# A minibinder for a Pseudomonas transferrin binding protein-like solute binding protein

The site on this target, a transferrin binding protein-like solute binding protein from Pseudomonas, consists mostly of β-strands rich in serine, threonine, glycine and alanine. Larger nonpolar side chains and positive charges are scattered among them. The chemical problem is to bury enough surface against such small residues while replacing the hydrogen bonds that their polar groups would otherwise make with water.

Target sequence: MGFMDIGRLTAVGLAICLAMGCSSGGGGNHFRAQSDKPSGDESGDNSGGVVVPASNATAGTASGQTYVTPTGATYTLVNVTGTSMSAGNDGTLTYGSNGSNGYARYGAWYSKAHTTTEYFYTGDNPTQANQVPSSGTATYAGRAVRANTTDGVSASSGSTPVSFNVDFAAKTINGVTEERAGFSSVSMKGNINGGGFSGSATSGTAKGTFAGHFYGADAAELAGMATFAADAKQNMAFGAVKQ

Starting minibinder, 75 residues: MSERVPAQYPLTDENEEVGSKLFGIVFAVADNVPDFDEQEFFRAVRAIPPEEILAMSPEELRRRLAEEMEEVRRQ

In silico complex, binder last:
Amino acid sequence: MGFMDIGRLTAVGLAICLAMGCSSGGGGNHFRAQSDKPSGDESGDNSGGVVVPASNATAGTASGQTYVTPTGATYTLVNVTGTSMSAGNDGTLTYGSNGSNGYARYGAWYSKAHTTTEYFYTGDNPTQANQVPSSGTATYAGRAVRANTTDGVSASSGSTPVSFNVDFAAKTINGVTEERAGFSSVSMKGNINGGGFSGSATSGTAKGTFAGHFYGADAAELAGMATFAADAKQNMAFGAVKQ
Amino acid sequence: MSERVPAQYPLTDENEEVGSKLFGIVFAVADNVPDFDEQEFFRAVRAIPPEEILAMSPEELRRRLAEEMEEVRRQ
Repeated sequence: MGFMDIGRLTAVGLAICLAMGCSSGGGGNHFRAQSDKPSGDESGDNSGGVVVPASNATAGTASGQTYVTPTGATYTLVNVTGTSMSAGNDGTLTYGSNGSNGYARYGAWYSKAHTTTEYFYTGDNPTQANQVPSSGTATYAGRAVRANTTDGVSASSGSTPVSFNVDFAAKTINGVTEERAGFSSVSMKGNINGGGFSGSATSGTAKGTFAGHFYGADAAELAGMATFAADAKQNMAFGAVKQ
Repeated sequence: MSERVPAQYPLTDENEEVGSKLFGIVFAVADNVPDFDEQEFFRAVRAIPPEEILAMSPEELRRRLAEEMEEVRRQ
């Protein structure tokens, strides 16, 4: 079980948007850049992406290997080694893949016009619920990206190692990022639901949630996001590969 | 809408400080270079030794990168 809607990729993104208070018009923390509940796509649907828009912003879209910014710029997210930066006239894209042949993509788009950041993950071959292992444990390693929305005068982007421990029998997933200058360590604790996962996250004193999905055969990869309604500067996207 | 493959400027543990500095000034460069092209931008970045990038003030770096990009166009 878990979240439905994935068969309609835009519907999952819209559901996240609606849960973030798109319907309430922005008095609430829809402007906090995340919903009270992360929109981890737990349905396992093929090529569906998940986007958490910046507060008060029209959301972009992500599907398969394609990301469309809120301004309509369309990117084909080819595989990279680790993480990569790209500079458009209307915003900068920081994104990663899970190695040179990975299915998942994850990233952040920092808007020049609004000085705000939208986060996403997407990928081909999401692991179907009945194809996630039912026993055993695994460790995943990869990277997390953050592009800080700052005081409107300066901004920064970076990446840091992330690791996860997964117990498929217990259906638990726990992750942590390394602390770096400008990036507080993020701790994540949650559960597997179908082909996805979700739970709670902590970054410094900020409390939030995380969600994501497995990709490939035997849950070979994962990708997702952590979001912090009260401190969106702590938001991040991540991807990792089973070790 | 035009579809594009984004530039591939890698963000590694080794170049994190350079990458962060470039992130901070890229829009200022774009505002000063007509028809800004990110491939040209990252070629200009690669033409400057990392220690020089780190030593420049943000304004000096912005000017240097804009000049490097325009020099290529004069060819």

The binder meets this surface mainly through an extended N-terminal loop and its first two helices. All structures and changes in binding described here are computed predictions, not measurements. Each step starts from the best design so far and is compared with it.

## Step 1: phenylalanine 23 to threonine

Binder Phe23, in the first helix, lies against target Met85, Thr92, Tyr110, Ala147 and the stretch from Ala155 to Ser157. With threonine in its place, the design scores below the start, so phenylalanine stays.

Thr23 only grazes target Met85 and Ala155 to Ser157. A short, β-branched side chain probably cannot span a patch that the flat ring covers across several strands.

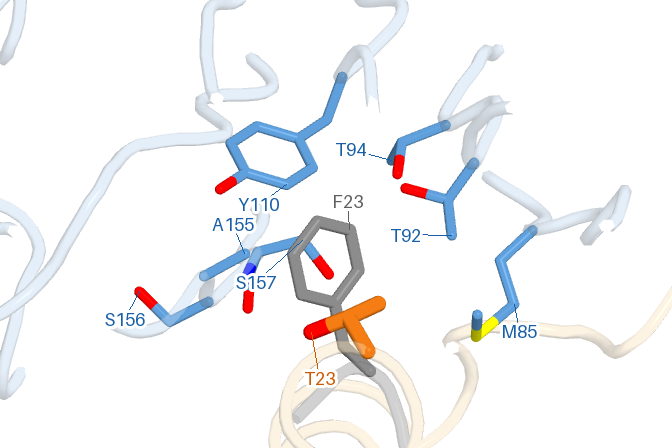
Phenylalanine 23 to threonine, with the old side chain in gray, the new one in orange and target residues, including Met85, Tyr110 and Ser156, in blue. Each close-up shows one of several predicted models, with close polar atoms joined by dashes; the text counts only contacts that most of the models share.

## Step 2: glutamine 8 to isoleucine

In the binder's N-terminal loop, Gln8 rests against target Val80. The isoleucine variant scores about level with the start and is not kept.

Ile8 leaves Val80 and makes only faint contact with target Ser84 and Met85. Elsewhere, binder Ser2 gains a backbone hydrogen bond to target Thr74, while binder Glu3 loses its bond to target Thr76. The gains and losses may simply cancel.

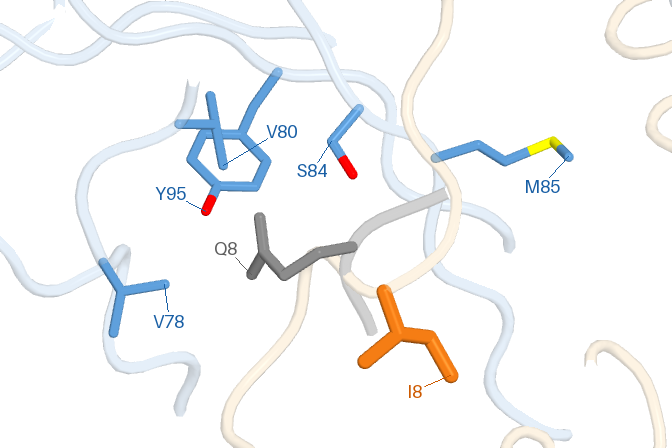
Glutamine 8 to isoleucine, shown with target Val80, Ser84 and Met85.

## Step 3: glutamate 16 to aspartate

Binder Glu16, in the first helix, forms a salt bridge with target Arg180. Aspartate carries the same charge on a shorter side chain. This variant scores above the start and becomes the best design so far.

Asp16 gives up the salt bridge and just brushes target Gly158 and Ser159, which does not explain the improvement. The binder's N-terminal loop also trades contacts, gaining backbone hydrogen bonds to target Thr74 and Ser86 and losing one to Thr76, so the benefit may be indirect.

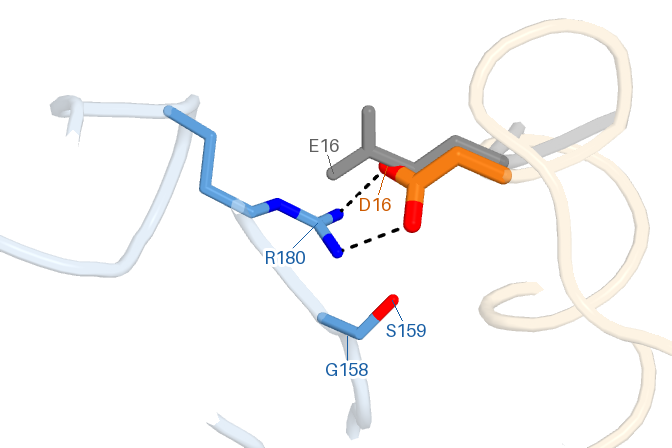
Glutamate 16 to aspartate, beside target Gly158, Ser159 and Arg180.

## Step 4: alanine 30 to glutamine

Further along the first helix, binder Ala30 makes only glancing contact with target Asn89. Glutamine here scores above the best design so far and is carried forward with Asp16.

Gln30 hydrogen bonds to the backbone of target Ala87 and Gly88, and to target Lys112. Its amide can both donate and accept hydrogen bonds, which probably suits exposed polar groups that alanine's methyl cannot satisfy.

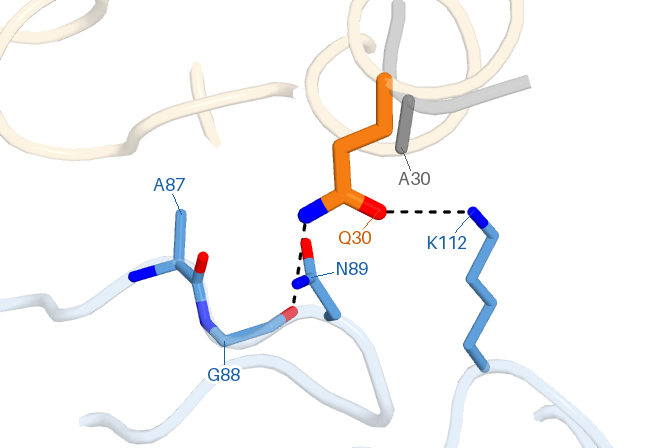
Alanine 30 to glutamine, with target Ala87, Gly88, Asn89 and Lys112.

## Step 5: proline 6 to valine

Pro6, in the binder's N-terminal loop, nestles among target Tyr75, Leu93 and Tyr95. The valine substitution scores below the best design so far and is dropped.

Val6 leaves that cluster and only skims target Ser86. Its binder neighbours Arg4 and Val5 lose contacts with target Tyr75, Thr76 and Val78. Since valine is also nonpolar, the likely difference is proline's ring, which fits well against aromatic faces and restricts the loop's shape.

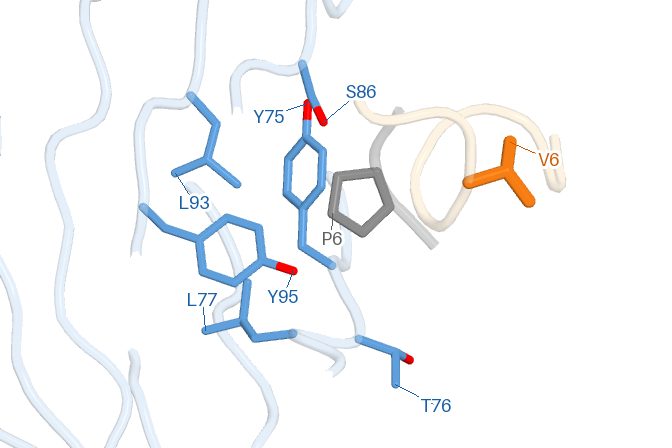
Proline 6 to valine, shown with target Tyr75, Ser86, Leu93 and Tyr95.

## Step 6: phenylalanine 27 to tyrosine

Binder Phe27, a helical turn beyond Phe23, sits against target Gly91, Tyr110, Ser111 and Lys112. Tyrosine adds a hydroxyl to its ring. The result scores far below the best design so far, and phenylalanine is retained.

Tyr27 hydrogen bonds to target Gly88, Gly91 and Thr92, largely through their backbone, but loses contact with Tyr110 and Ser111. Binder Gln30 also loses its bond to target Gly88. The hydroxyl seems to draw the ring out of its seat and compete with Gln30, at a cost that the new bonds do not repay.

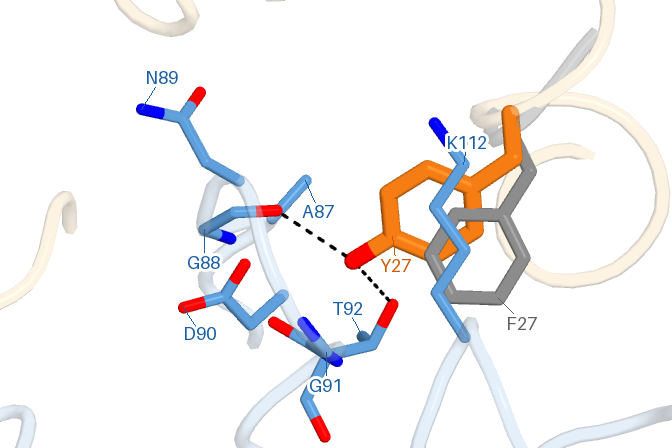
Phenylalanine 27 to tyrosine, near target Gly88, Gly91, Thr92 and Lys112.

## Step 7: glutamate 3 to glutamine and phenylalanine 42 to threonine

Binder Glu3, in the N-terminal loop, hydrogen bonds to target Thr76, while binder Phe42, in the second helix, covers target Met85 and Ala87. With glutamine and threonine in their respective places, the design scores far below the best design so far. Neither substitution is kept.

Gln3 preserves the bond to Thr76 and also touches target Thr74, whereas Thr42 has no lasting contact with the target. Binder Glu38 loses its bond to the backbone of target Ala87. Loss of the aromatic ring is the likelier cause, although this step does not separate the two substitutions.

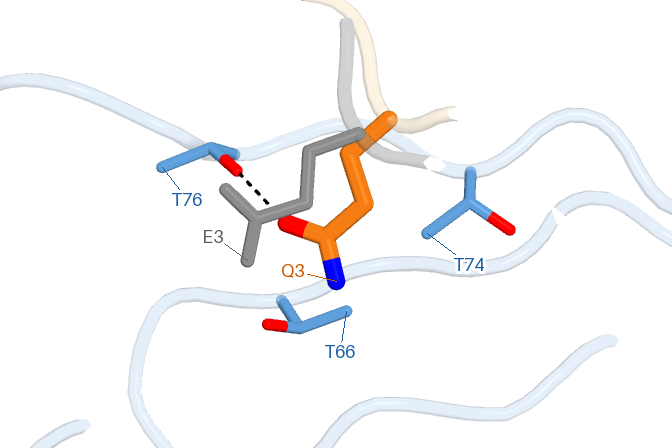
Glutamate 3 to glutamine, with target Thr66, Thr74 and Thr76.

## Step 8: alanine 7 to threonine

Ala7, in the binder's N-terminal loop, touches target Ser86 and hydrogen bonds to it through its own backbone. Threonine scores about the same as the best design so far, so alanine remains.

Thr7 keeps the backbone bond and adds no contact of its own. That bond needs no particular side chain, which may explain the tolerance.

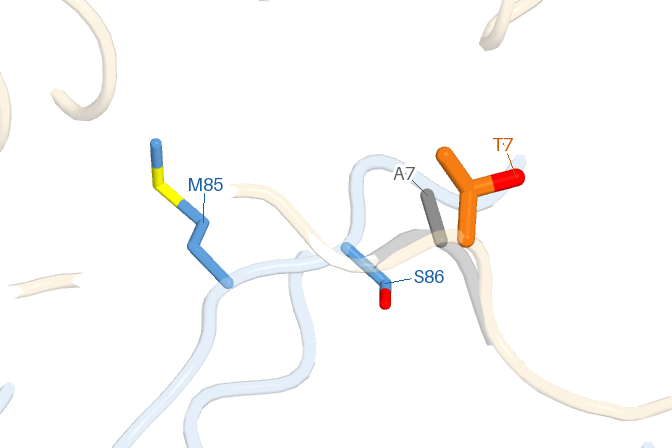
Alanine 7 to threonine, beside target Met85 and Ser86.

## Step 9: glutamate 3 to lysine

This substitution reverses the charge of binder Glu3, the loop residue bonded to target Thr76. The variant scores on a par with the best design so far and is not adopted.

Lys3 loses the hydrogen bond and leans against target Thr74. Neither the charge nor that bond appears to matter much, which adds to the suspicion that binder Phe42 accounts for the loss in step 7.

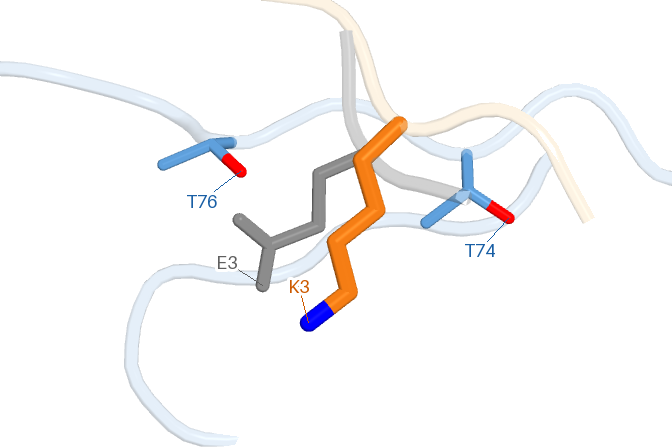
Glutamate 3 to lysine, shown with target Thr74 and Thr76.

## Step 10: leucine 11 to glutamine

Leu11, in the binder's N-terminal loop, lies along target Thr83, Ser84 and Met85, with its backbone hydrogen bonded to Thr83. Changed to glutamine, it gives a variant that scores far below the best design so far. Leucine stays.

Gln11 still pairs with the Thr83 backbone but no longer contacts Ser84 or Met85. A polar amide is probably a poor replacement for a branched hydrocarbon next to methionine, even at a similar size.

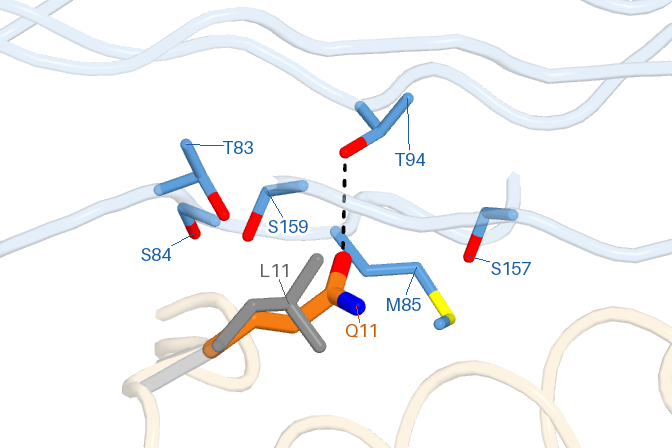
Leucine 11 to glutamine, with target Thr83, Ser84 and Met85.

## Step 11: valine 5 to asparagine and glutamine 8 to isoleucine

In the same binder loop, Val5 touches target Val78 and Gln8 touches target Val80. With asparagine at position 5 and isoleucine at position 8, the variant scores above the best design so far, and both substitutions are carried forward.

Asn5 stays against Val78. Ile8 contacts target Ser86 and makes a backbone hydrogen bond to target Ser84, while binder Pro6 gains contact with target Leu77. The loop may be better seated, although binder Ala7 and Leu11 each lose a backbone bond. Ile8 alone is neutral in step 2, on an earlier design, so the gain could come from Asn5, from the pair or from the changed background.

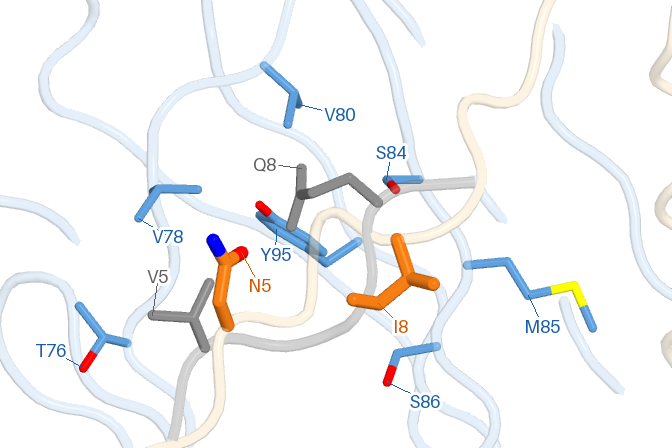
Valine 5 to asparagine and glutamine 8 to isoleucine, with target Val78, Val80, Ser84 and Ser86.

## Step 12: glutamate 38 to leucine

Binder Glu38, in the second helix, lies against target Ser86 and Ala87, hydrogen bonding to the serine and to the alanine's backbone. The leucine variant scores far below the best design so far and is discarded.

Leu38 touches the same residues, but its side chain cannot hydrogen bond. Binder Glu3 and Arg4 also lose contacts with target Thr74 to Thr76. Covering polar groups without giving them a partner is a plausible source of the penalty.

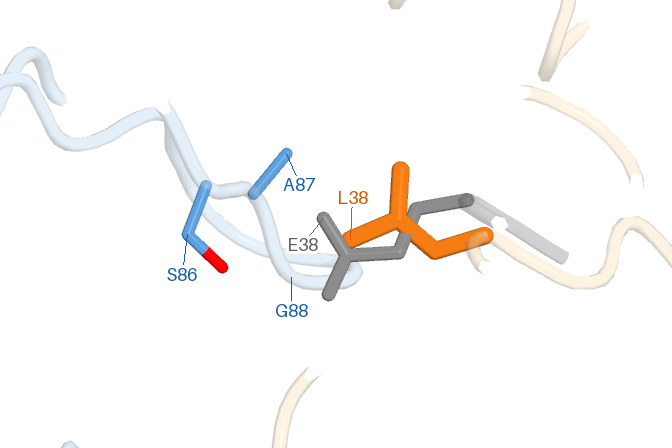
Glutamate 38 to leucine, beside target Ser86, Ala87 and Gly88.

## Step 13: glycine 19 to serine and glutamate 38 to tyrosine

Binder Gly19, in the first helix and in faint contact with target Met85 and Ser157, becomes serine. Binder Glu38, bonded to target Ser86 and Ala87, becomes tyrosine. Together they score far below the best design so far, and neither is retained.

Ser19 makes the same light contacts as glycine. Tyr38 touches target Ala87 and bonds to the backbone of Gly88, but lacks glutamate's hydrogen bonds. Binder Ile8 and Tyr9 also lose their bonds to target Ser84. Read with step 12, this suggests that the carboxylate's particular bonds matter, though Ser19 may share the cost.

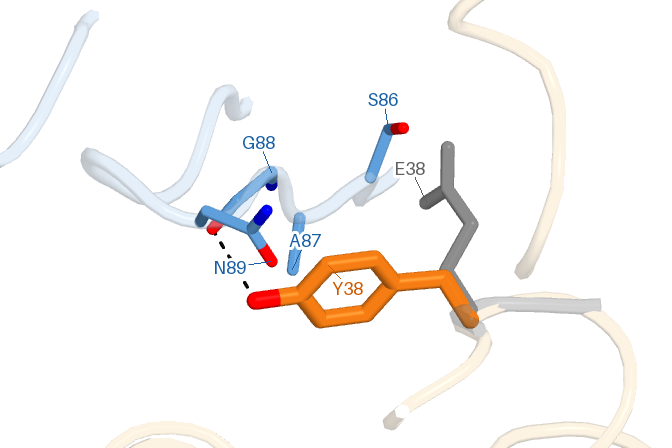
Glutamate 38 to tyrosine, with target Ser86, Ala87, Gly88 and Asn89.

## Step 14: serine 20 to phenylalanine

Ser20, in the binder's first helix, hydrogen bonds to the backbone of target Ser157. Phenylalanine at this position scores below the best design so far, so serine is kept.

Phe20 spreads over target Thr94 and Ser157 to Ser159, but the hydrogen bond is gone. Binder Phe23 loses contact with target Ala155, and binder Asp16 bonds to target Ser159 itself instead of its backbone. The ring probably crowds a place where the helix runs close to the strand.

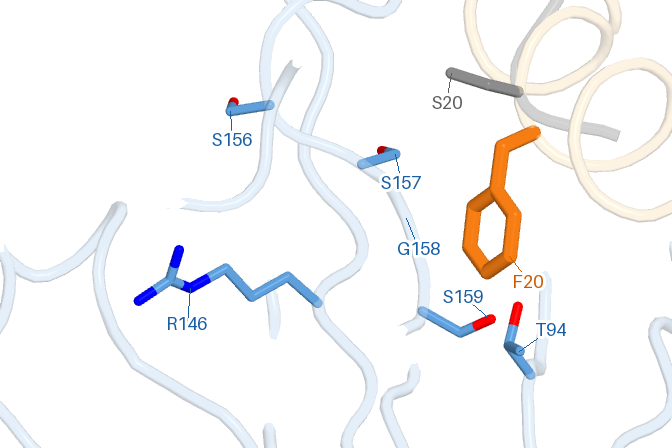
Serine 20 to phenylalanine, shown with target Thr94, Ser157, Gly158 and Ser159.

## Step 15: aspartate 13 to proline

Binder Asp13, in the loop just before the first helix, forms salt bridges with target Arg143 and Arg180. With proline there, the variant scores below the best design so far and is set aside.

Pro13 makes no persistent target contact, and binder Asp16 loses its bond to the backbone of target Ser159. The missing charge is the likely cause, though proline may also distort the approach to the helix.

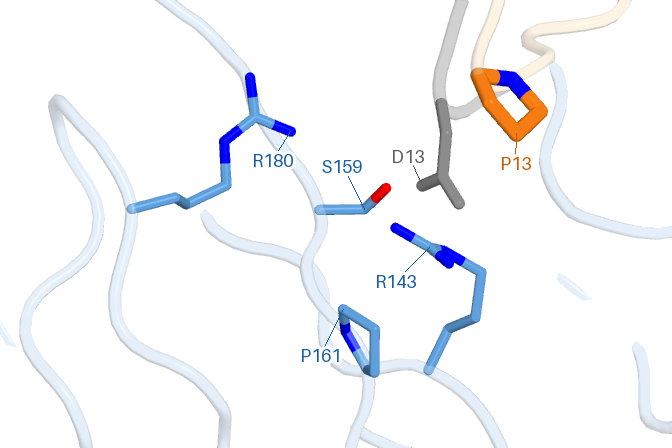
Aspartate 13 to proline, with target Arg143, Ser159, Pro161 and Arg180.

## The design with Asn5, Ile8, Asp16 and Gln30

The best design overall comes from step 11. It combines valine 5 to asparagine, glutamine 8 to isoleucine, glutamate 16 to aspartate and alanine 30 to glutamine. It scores far above the start, and its interface is predicted with confidence.

Final sequence: MSERNPAIYPLTDENDEVGSKLFGIVFAVQDNVPDFDEQEFFRAVRAIPPEEILAMSPEELRRRLAEEMEEVRRQ

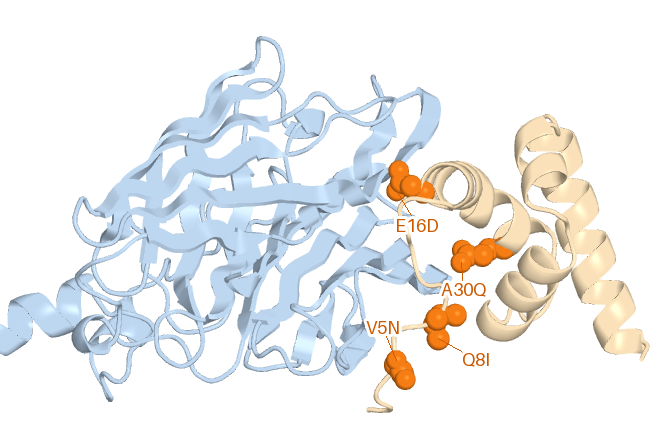
The whole final complex, with the target in pale blue, the binder in pale orange and the side chains that differ from the start as orange spheres.

## What this target wants from a binder

The predictions favor an extended loop whose backbone pairs with the target's strands, here through binder Arg4, Tyr9 and Leu11, with Pro6 seated among target Tyr75, Leu93 and Tyr95. They also favor substantial nonpolar side chains around target Met85, supplied by binder Leu11, Phe23 and probably Phe42, and a plain phenyl ring at binder position 27 beside target Tyr110.

The favored polar groups on the binder are a glutamine at 30 for target Gly88 and Lys112, a glutamate at 38 for target Ser86 and Ala87, and an aspartate at 13 for target Arg143 and Arg180. Short polar side chains suit binder positions 16 and 20, facing target Ser157 to Ser159. Binder positions 3 and 7 tolerate the single substitutions tried, while Asn5 and Ile8 show a benefit only as a pair.

The predictions argue against making the binder's nonpolar anchors smaller or more polar, replacing Pro6, adding bulk at position 20, or removing the carboxylates at 13 and 38. Extra hydrogen bonds are no guarantee of stronger predicted binding: they appear to help at position 30, where they add to the existing fit, but not at position 27, where they displace it.